# Mutating a minibinder against a DUF2190 family protein

The starting design is a 70-residue minibinder modelled against a DUF2190 family protein from a Bacteroidota bacterium. Every structure and outcome here comes from prediction, with nothing measured at the bench.

Target sequence: MAGVSNYEPYASNAEGLTQVLIDLKDTMAGKTVYAVAGFGALAFENVTQGAALYSRSSDGKVGLARAAGTLDEATVVGFAQTAKNTGEEVRVLTVGVLATSGLDAGDPFYLATGYGGITSTPPSTAGQYLVRVGEASTTANLIIQLEPPILLS

Starting design: QLSEYKELDLEKLREKNGVELYEAMLTFSNGKTLKFYIIVDNRPEGFSISAYLDDISEDEMIEIFEQIAQ

Here is the predicted structure of the unmutated complex.
């Protein structure tokens, strides 16, 4: 039950994270608190903050995702937490809320056909992928909900 | 039992353009602690609170904070 690093008071990372969120929500007087999690990966190209990323199957490095590309390019693994250049380690945000700007509040968001973008107007062209990535809770916050690509016909 | 927290201590590290960065220390009833970071986003675009529960360095959290608060 105990003796494991970082999350030792909880039975597993998932159970531990849930209990911390409950305790934190109580402490914050009922305001919603989003748990944010991610992982580090080397960038094979320059990435901007908030860019949608895919993992290149040849080496596991990350780059800009797009819906008008290959299945790999359409398989979003997360978002760039900060801007990084080629060869740098970027934190790939996978769970929680992406802080950004210019969203359509209340709308679902999808991977754009251009590199690294998201859009509230989903692709509709045969041969492209429909990839839901989340929902805007405000004009500045995307609640991350990564779905697998669906090939449009 | 061991999962119940005993107290939460917050220290503000940075504040800029309506965004705040806190270091949080959560102490559980068994005496174990969890250090993590909180960003409170009070920008006019919308309010949010994000808890970064990963093993993230303070320097990396400051970088994340600066990207949000710019």
């Amino acid at each position: 039950m105990a003796g494991v690093s970082n999350y030792e008071p909880y039975a597993s990372n998932a159970e531990g994270l849930t209990q911390v969120l409950i305790d934190l929500k109580d402490t914050m007087a009922g305001k919603t608190v989003y748990a944010v999690a991610g992982f580090g990966a080397l960038a094979f190209e320059n990435v901007t903050q908030g860019a949608a990323l895919y993992s290149r199957s040849s080496d596991g490095k990350v780059g800009l995702a797009r819906a008008a590309g290959t299945l790999d390019e359409a398989t979003v693994v997360g978002f760039a937490q900060t801007a990084k250049n080629t060869g740098e380690e970027v934190r790939v945000l996978t769970v929680g809320v992406l802080a950004t700007s210019g969203l359509d509040a209340g709308d679902p968001f999808y991977l754009a056909t251009g590199y690294g973008g998201i859009t509230s107007t989903p692709p509709s062209t045969a041969g492209q992928y429909l990839v839901r990535v989340g929902e805007a809770s405000t004009t500045a916050n995307l609640i991350i909900q990564l779905e697998p690509p669906i090939l449009l016909s | 039992q061991l999962s119940e927290y005993k107290e939460l201590d917050l220290e503000k590290l940075r504040e800029k353009n309506g965004v705040e960065l806190y270091e949080a220390m959560l102490t559980f009833s068994n005496g174990k602690t969890l250090k993590f970071y909180i960003i409170v986003d009070n920008r006019p675009e919308g309010f949010s609170i994000s808890a970064y529960l990963d093993d993230i360095s303070e320097d990396e959290m400051i970088e994340i904070f600066e990207q949000i608060a710019q």

The binder's fourth strand lies alongside a target strand, with binder I49 and A51 making backbone hydrogen bonds to target Y34 and V36. On one side, binder L26, F36 and I38 cover V20 and L24 on a target helix. On the other, the binder's helix rests against target Q81 and T82. Salt bridges join binder K32, D54 and E63 to target E8, R91 and K84, respectively.

All mutations are in the binder, and each variant is compared with the parent sequence, the best design up to that point.

1. F28W, I64Q and I68F change hydrophobic residues that touch target Y10, Q81/T82 and A99, respectively. The variant ranks far worse, and the prediction finds no reliable binding position. Larger rings may crowd the interface, or glutamine may be too polar for the helix face, but the effects cannot be separated.

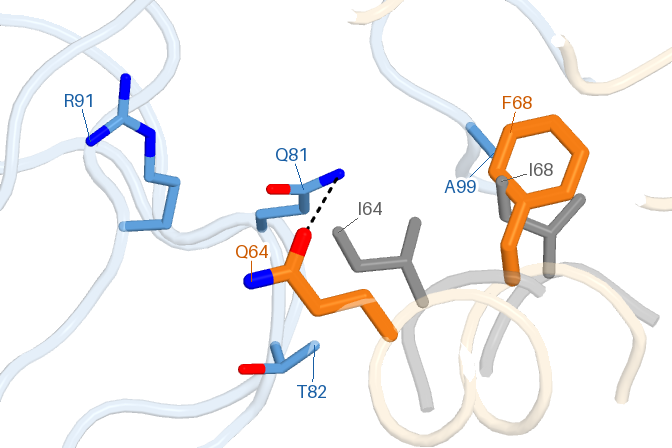
I64Q and I68F near target Q81, T82 and A99, with old side chains in gray, new ones in orange and target residues in blue. Here and below, any dashes link polar atoms that lie close in one sampled model; the discussion ignores those that don't recur across predictions.

2. S3E, G46M and E60I alter the fringe: S3 grazes target P9 and Y10, G46 sits by target T138 and N141, and E60 just reaches target R91. Together they are predicted to diminish binding. The binder's placement becomes uncertain, which such faint original contacts do little to explain.

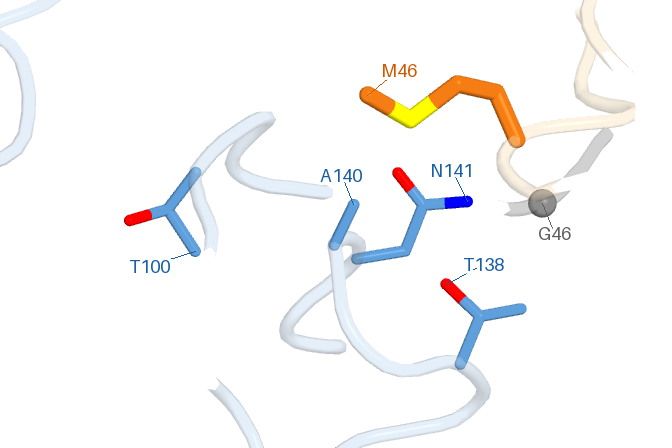
G46M beside target T100, T138, A140 and N141.

3. L26 rests on target V20, L34 on target Y7, and Y52 on target V36 while hydrogen-bonding to target Q81. With L26Q, L34I and Y52F, the ranking is about level, and the parent sequence stays. The binder shifts: Q26 hydrogen-bonds to target D23, I34 meets target Y10, and F52 keeps the V36 contact without the hydroxyl's bond. Gains and losses may cancel.

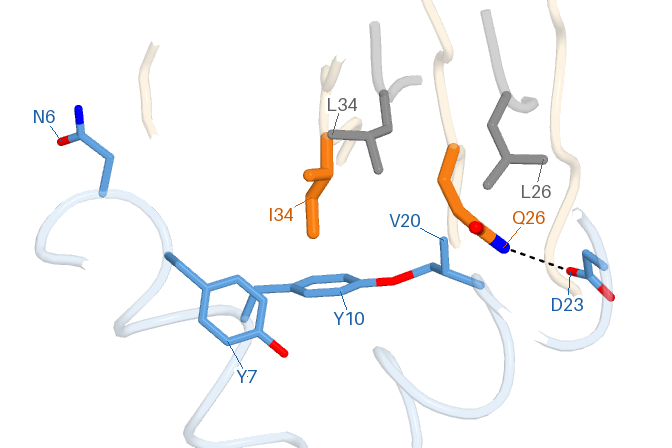
L34I and L26Q with target Y7, Y10, V20 and D23.

4. I56V, E63G and I64A shorten side chains. I56 leans on target R91, E63 touches target T82 and pairs with K84, and I64 covers target Q81 and T82. This variant ranks worse and has no dependable docked structure. Lost packing and a lost salt bridge are plausible causes, and glycine also tends to loosen helices.

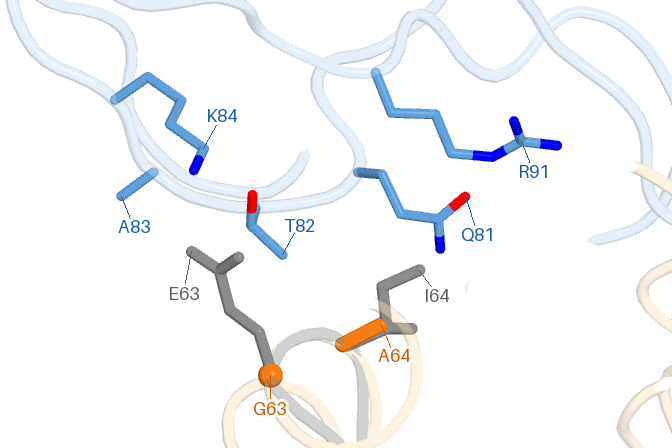
I64A and E63G, overlaid on the parent's pose, near target Q81, T82 and K84.

5. Next come E45Q, S50H and Q67K. E45 touches target A140 and bonds to T139 through its backbone, S50 brushes target Y34, V36 and V97, and Q67 meets target Q49 and T82. Predicted binding diminishes, leaving no trustworthy arrangement to inspect. The added net positive charge might be unwelcome, though no single mutation can be blamed.

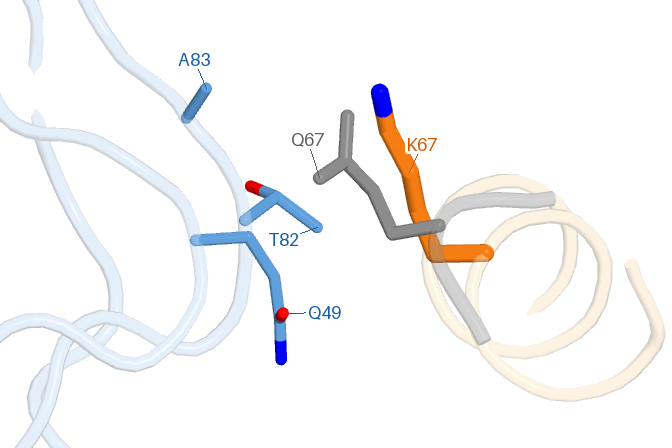
Q67K next to target Q49, T82 and A83.

6. E45Y, D54N and E63I remove acids. E45 lies by target T139 and A140, and E63 pairs with target K84. D54 contacts target A37, bonds to the G38 backbone and pairs with R91. The result ranks far worse, without a settled position on the target. Neither asparagine nor isoleucine can form a salt bridge, which may account for part of the drop.

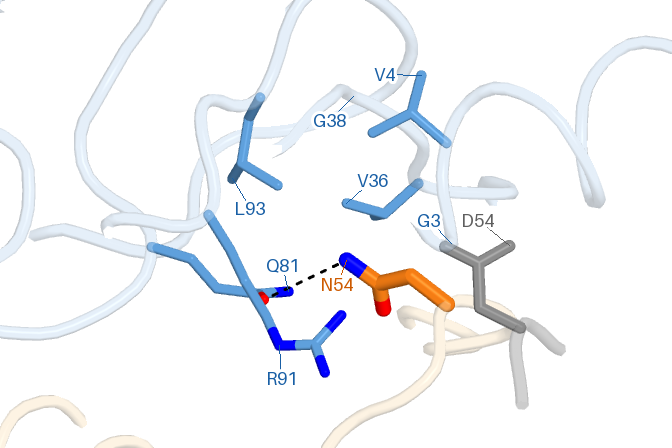
D54N among target V36, G38, Q81 and R91.

7. E45D shortens the acid beside target T139 and A140, while S50T and E60V put branched side chains at light contacts with target V36 and R91. The set is predicted to diminish binding sharply, and the complex is too uncertain to read. Valine suits a helix less than glutamate does, but the contacts offer no clear explanation.

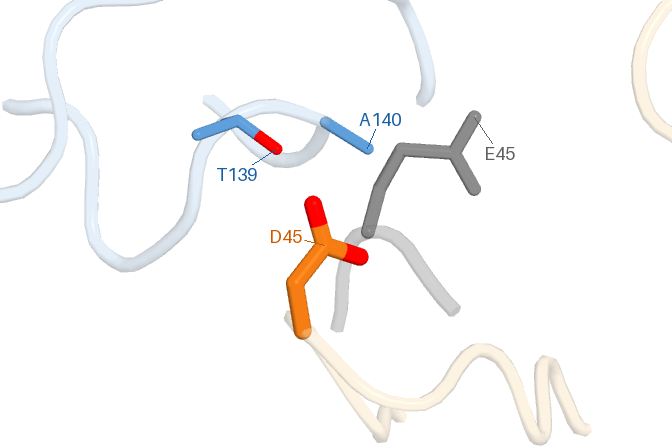
E45D, overlaid on the parent's pose, by target T139 and A140.

8. I49L reshapes a strand residue nestled against target M28, K31 and V33. D54E lengthens the partner of target R91, and E63P replaces the partner of target K84. The variant ranks far worse, with no credible docking. Proline lacks the backbone NH that a helix relies on, making it a natural suspect, so this is weak evidence against the two conservative swaps.

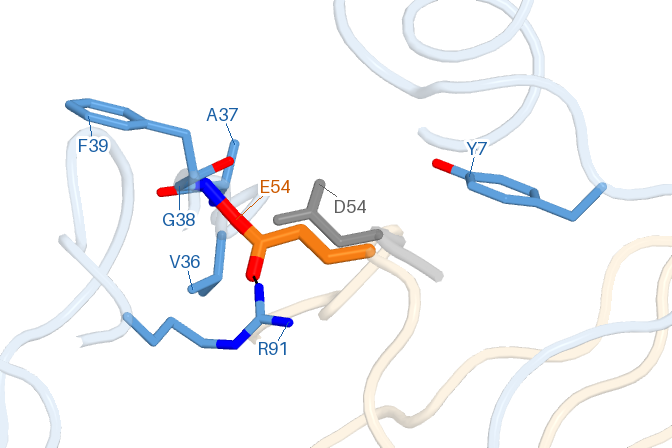
D54E near target V36, A37, G38 and R91.

9. K32N replaces the lysine paired with target E8. It comes with G46M, at the glycine skimming target T138 and N141, and Y52F, at the tyrosine on target V36 and Q81. The ranking is essentially unchanged, so the parent sequence is kept. In a shifted pose, N32 loses the salt bridge and F52 the hydrogen bond, while M46 settles against target A99, A140 and N141, perhaps compensating. Methionine can evidently fit here, so it need not have caused the drop in variant 2.

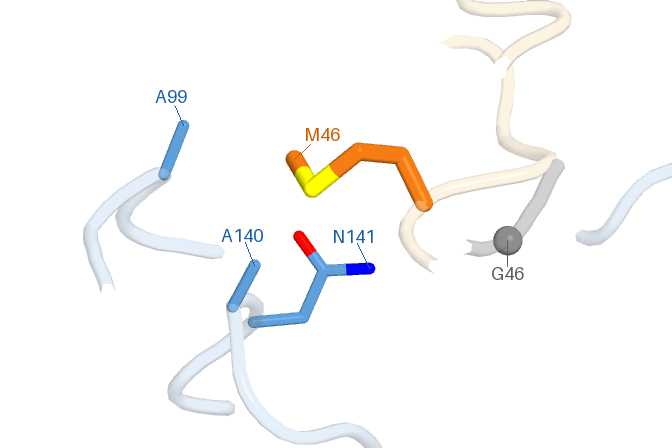
G46M with target A99, A140 and N141, the parent overlaid on the variant's pose.

10. D54Q and E63D alter the partners of target R91 and K84, and Q67N shortens the residue touching target Q49 and T82. A large loss of binding is predicted, and no placement is convincing. Q54 has no charge, and the shorter helix residues may fall short of their partners.

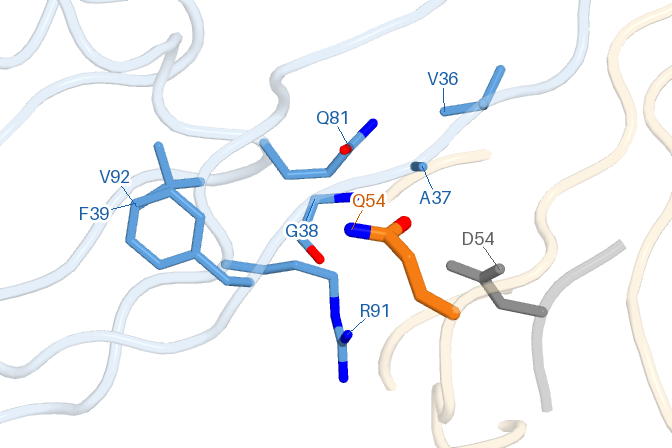
D54Q beside target A37, G38, Q81 and R91.

11. Q1S changes the first residue, which has no lasting target contact. F47N removes a ring lying on target K31, and S50Q extends a serine that only brushes target Y34, V36 and V97. This variant ranks far better and becomes the parent sequence. Q50 now packs against target V36, while N47 only grazes target K31 and T32. The binder shifts, bringing its V40 and N42 onto target K31. Glutamine's reach and room freed around K31 could both contribute, though neither is tested alone.

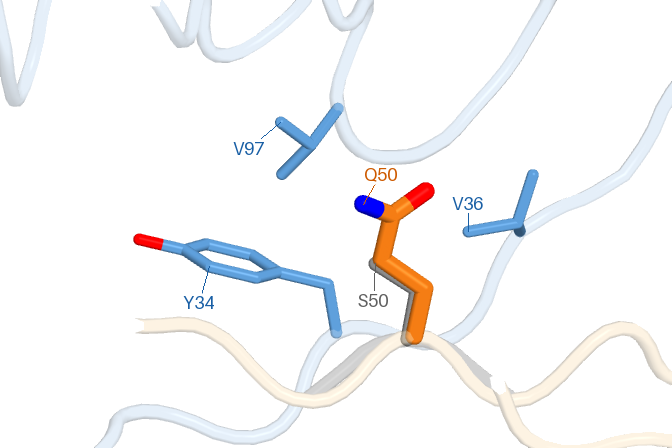
S50Q with target Y34, V36 and V97, the parent overlaid on the variant's pose.

12. In the new parent sequence, L53 bonds backbone to backbone with target V36, E60 is at the edge of target R91, and I64 touches target Q81. L53W, E60D and I64L together rank worse. W53 reaches target Y10, N13 and L17, D60 pairs with target K84, and L64 stays on Q81. But the binder moves, and its Q50, I56 and E63 lose their links to target V36, R91 and K84. The new contacts may not repay those losses.

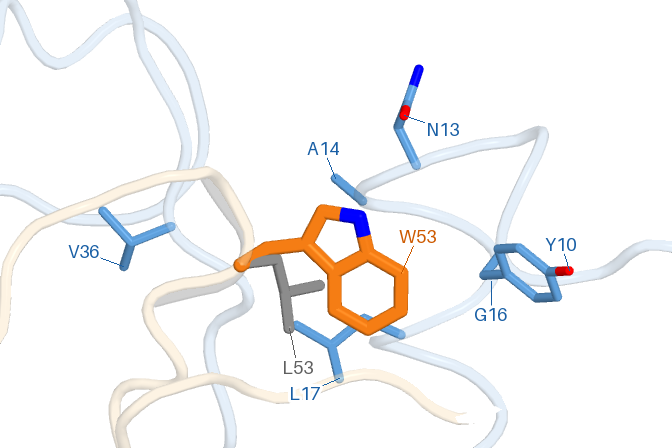
L53W among target Y10, N13, L17 and V36, the parent overlaid on the variant's pose.

13. E7Y, D41F and I56W introduce aromatic rings. E7 has no consistent target contact, D41 skims target K31, and I56 rests on target R91. The variant is predicted to diminish binding greatly, and its position is unresolved. Tryptophan may be too bulky beside R91, or the new rings may disturb the binder's own fold.

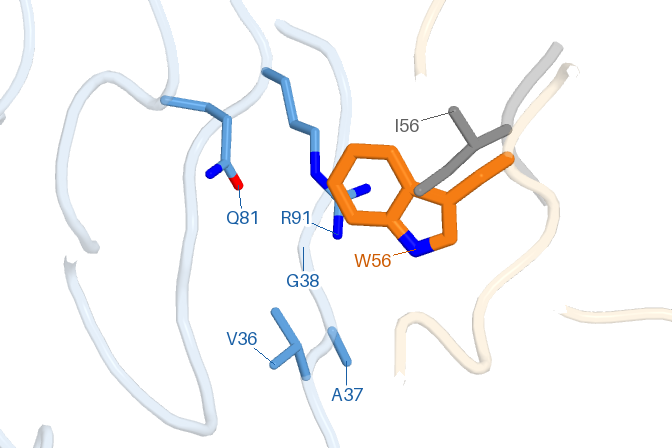
I56W, overlaid on the parent's pose, near target V36, Q81 and R91.

14. D9E and K12F change first-strand residues with no regular target contact, and N47K replaces an asparagine lightly touching target K31 and T32. The ranking comes out worse. The pose shifts, and none of the new side chains holds on to the target. K47 might be repelled by target K31, but the contacts leave the cause open.

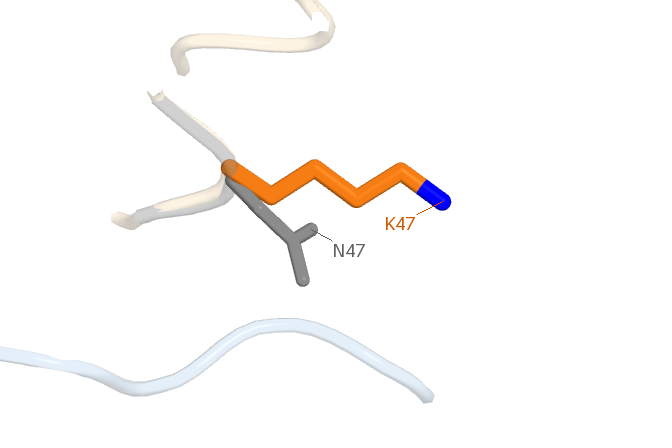
N47K, the parent overlaid on the variant's pose, with no target residue close enough to draw.

15. D9K reverses a charge away from the interface, L53K changes the residue backbone-bonded to target V36, and I56V trims the one on target R91. Binding is predicted to diminish. In the shifted complex, K53 keeps the backbone bond and lies against target L17 and A37, while V56 still touches R91. A charge beside these nonpolar residues may be costly, although I56V also appeared in the lower-ranked variant 4.

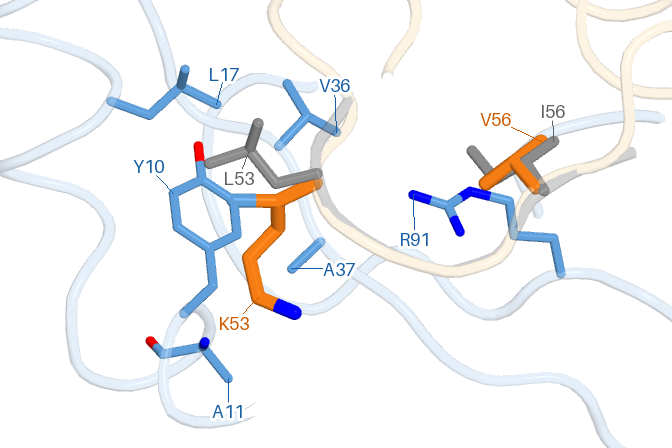
L53K and I56V with target L17, V36, A37 and R91, the parent overlaid on the variant's pose.

16. Q50E and Y52F modify residues resting on target V36, and D54I replaces the aspartate that touches target A37 and pairs with R91. This combination ranks far worse and yields no reliable complex. Y52F was tolerated in variants 3 and 9, on the earlier parent, so suspicion falls more on the lost salt bridge or the new charge beside V36.

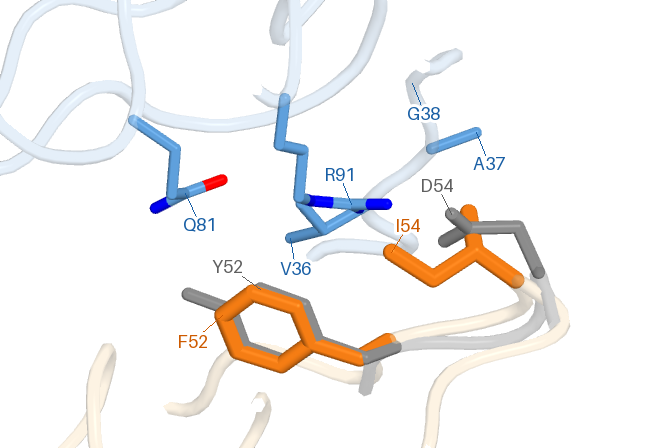
D54I and Y52F, overlaid on the parent's pose, near target V36, A37 and R91.

17. G46N, S48I and A51L enlarge small residues in and just before the fourth strand. G46 bonds to target N141 through its backbone, S48 touches target Y34, and A51 makes backbone bonds to target Y34 and V36. The variant is predicted to boost binding greatly and takes over as the parent sequence. N46 hydrogen-bonds to N141, I48 spans target Y34 and V97, and L51 keeps its backbone bonds while reaching target L21, L24 and V33. As the binder shifts, its F36 also meets target V20. Filling hydrophobic space on both faces of the strand probably helps, though the credit belongs to the set.

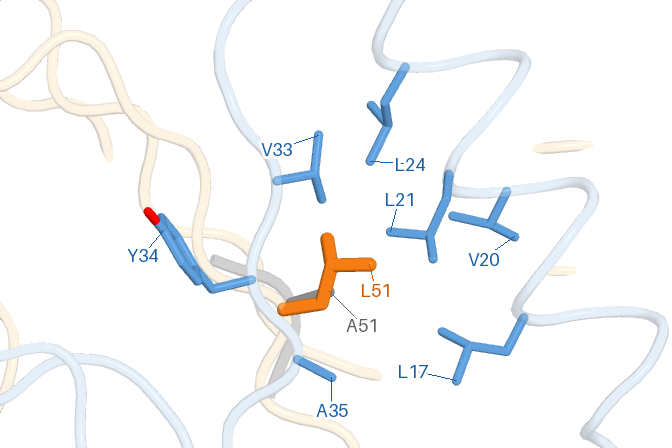
A51L among target L21, L24, V33 and Y34, the parent overlaid on the variant's pose.

18. E4D and S29K change loop residues without stable target contacts, while Y5F removes the hydroxyl from a tyrosine that lies on target Q19 and D23 and hydrogen-bonds to D23. The variant ranks about the same, and the parent sequence stands. F5 leaves the target, and binder L26 and F28 slip off target V20 and G16. These contacts appear to matter little to the ranking.

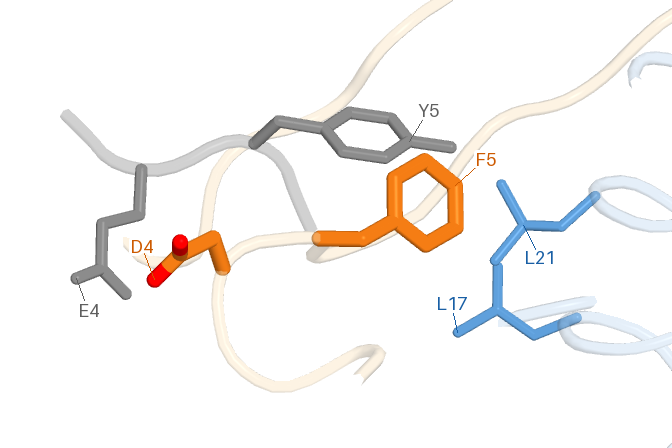
Y5F and E4D with target L17 and L21, the parent overlaid on the variant's pose.

The best design is variant 17, which carries Q1S, G46N, F47N, S48I, S50Q and A51L. It ranks far better than the starting design, and its interface is predicted with confidence.

Final sequence: SLSEYKELDLEKLREKNGVELYEAMLTFSNGKTLKFYIIVDNRPENNIIQLYLDDISEDEMIEIFEQIAQ

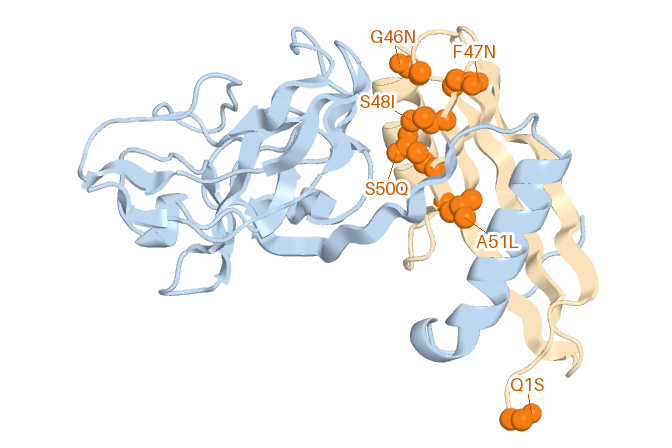
The final complex, with the target in pale blue, the binder in pale orange and side chains that differ from the start as orange spheres.

The predictions favor a binder strand paired with the target's T32 to V36 stretch and well supplied with side-chain packing. On one face, that means hydrophobic I49 and L51 against target M28, V33, L21 and L24. On the other, I48 covers target Y34 and V97, while uncharged Q50 and aromatic Y52 rest on target V36. Nearby, the favored design has asparagines at binder positions 46 and 47, by target N141 and K31, and nonpolar F36 and I38 on the target helix.

Beyond the strand, the predictions favor keeping binder D54 and E63 opposite target R91 and K84, along with medium-sized hydrophobic residues at 53, 56 and 64 and glutamine at 67. Every variant that changed one of these ranked worse, though always with other mutations present. The changes to avoid, on the same grouped evidence, are removing those acids, putting glycine or proline in the helix, placing tryptophan at 53 or 56, and adding charge at 47, 50 or 53.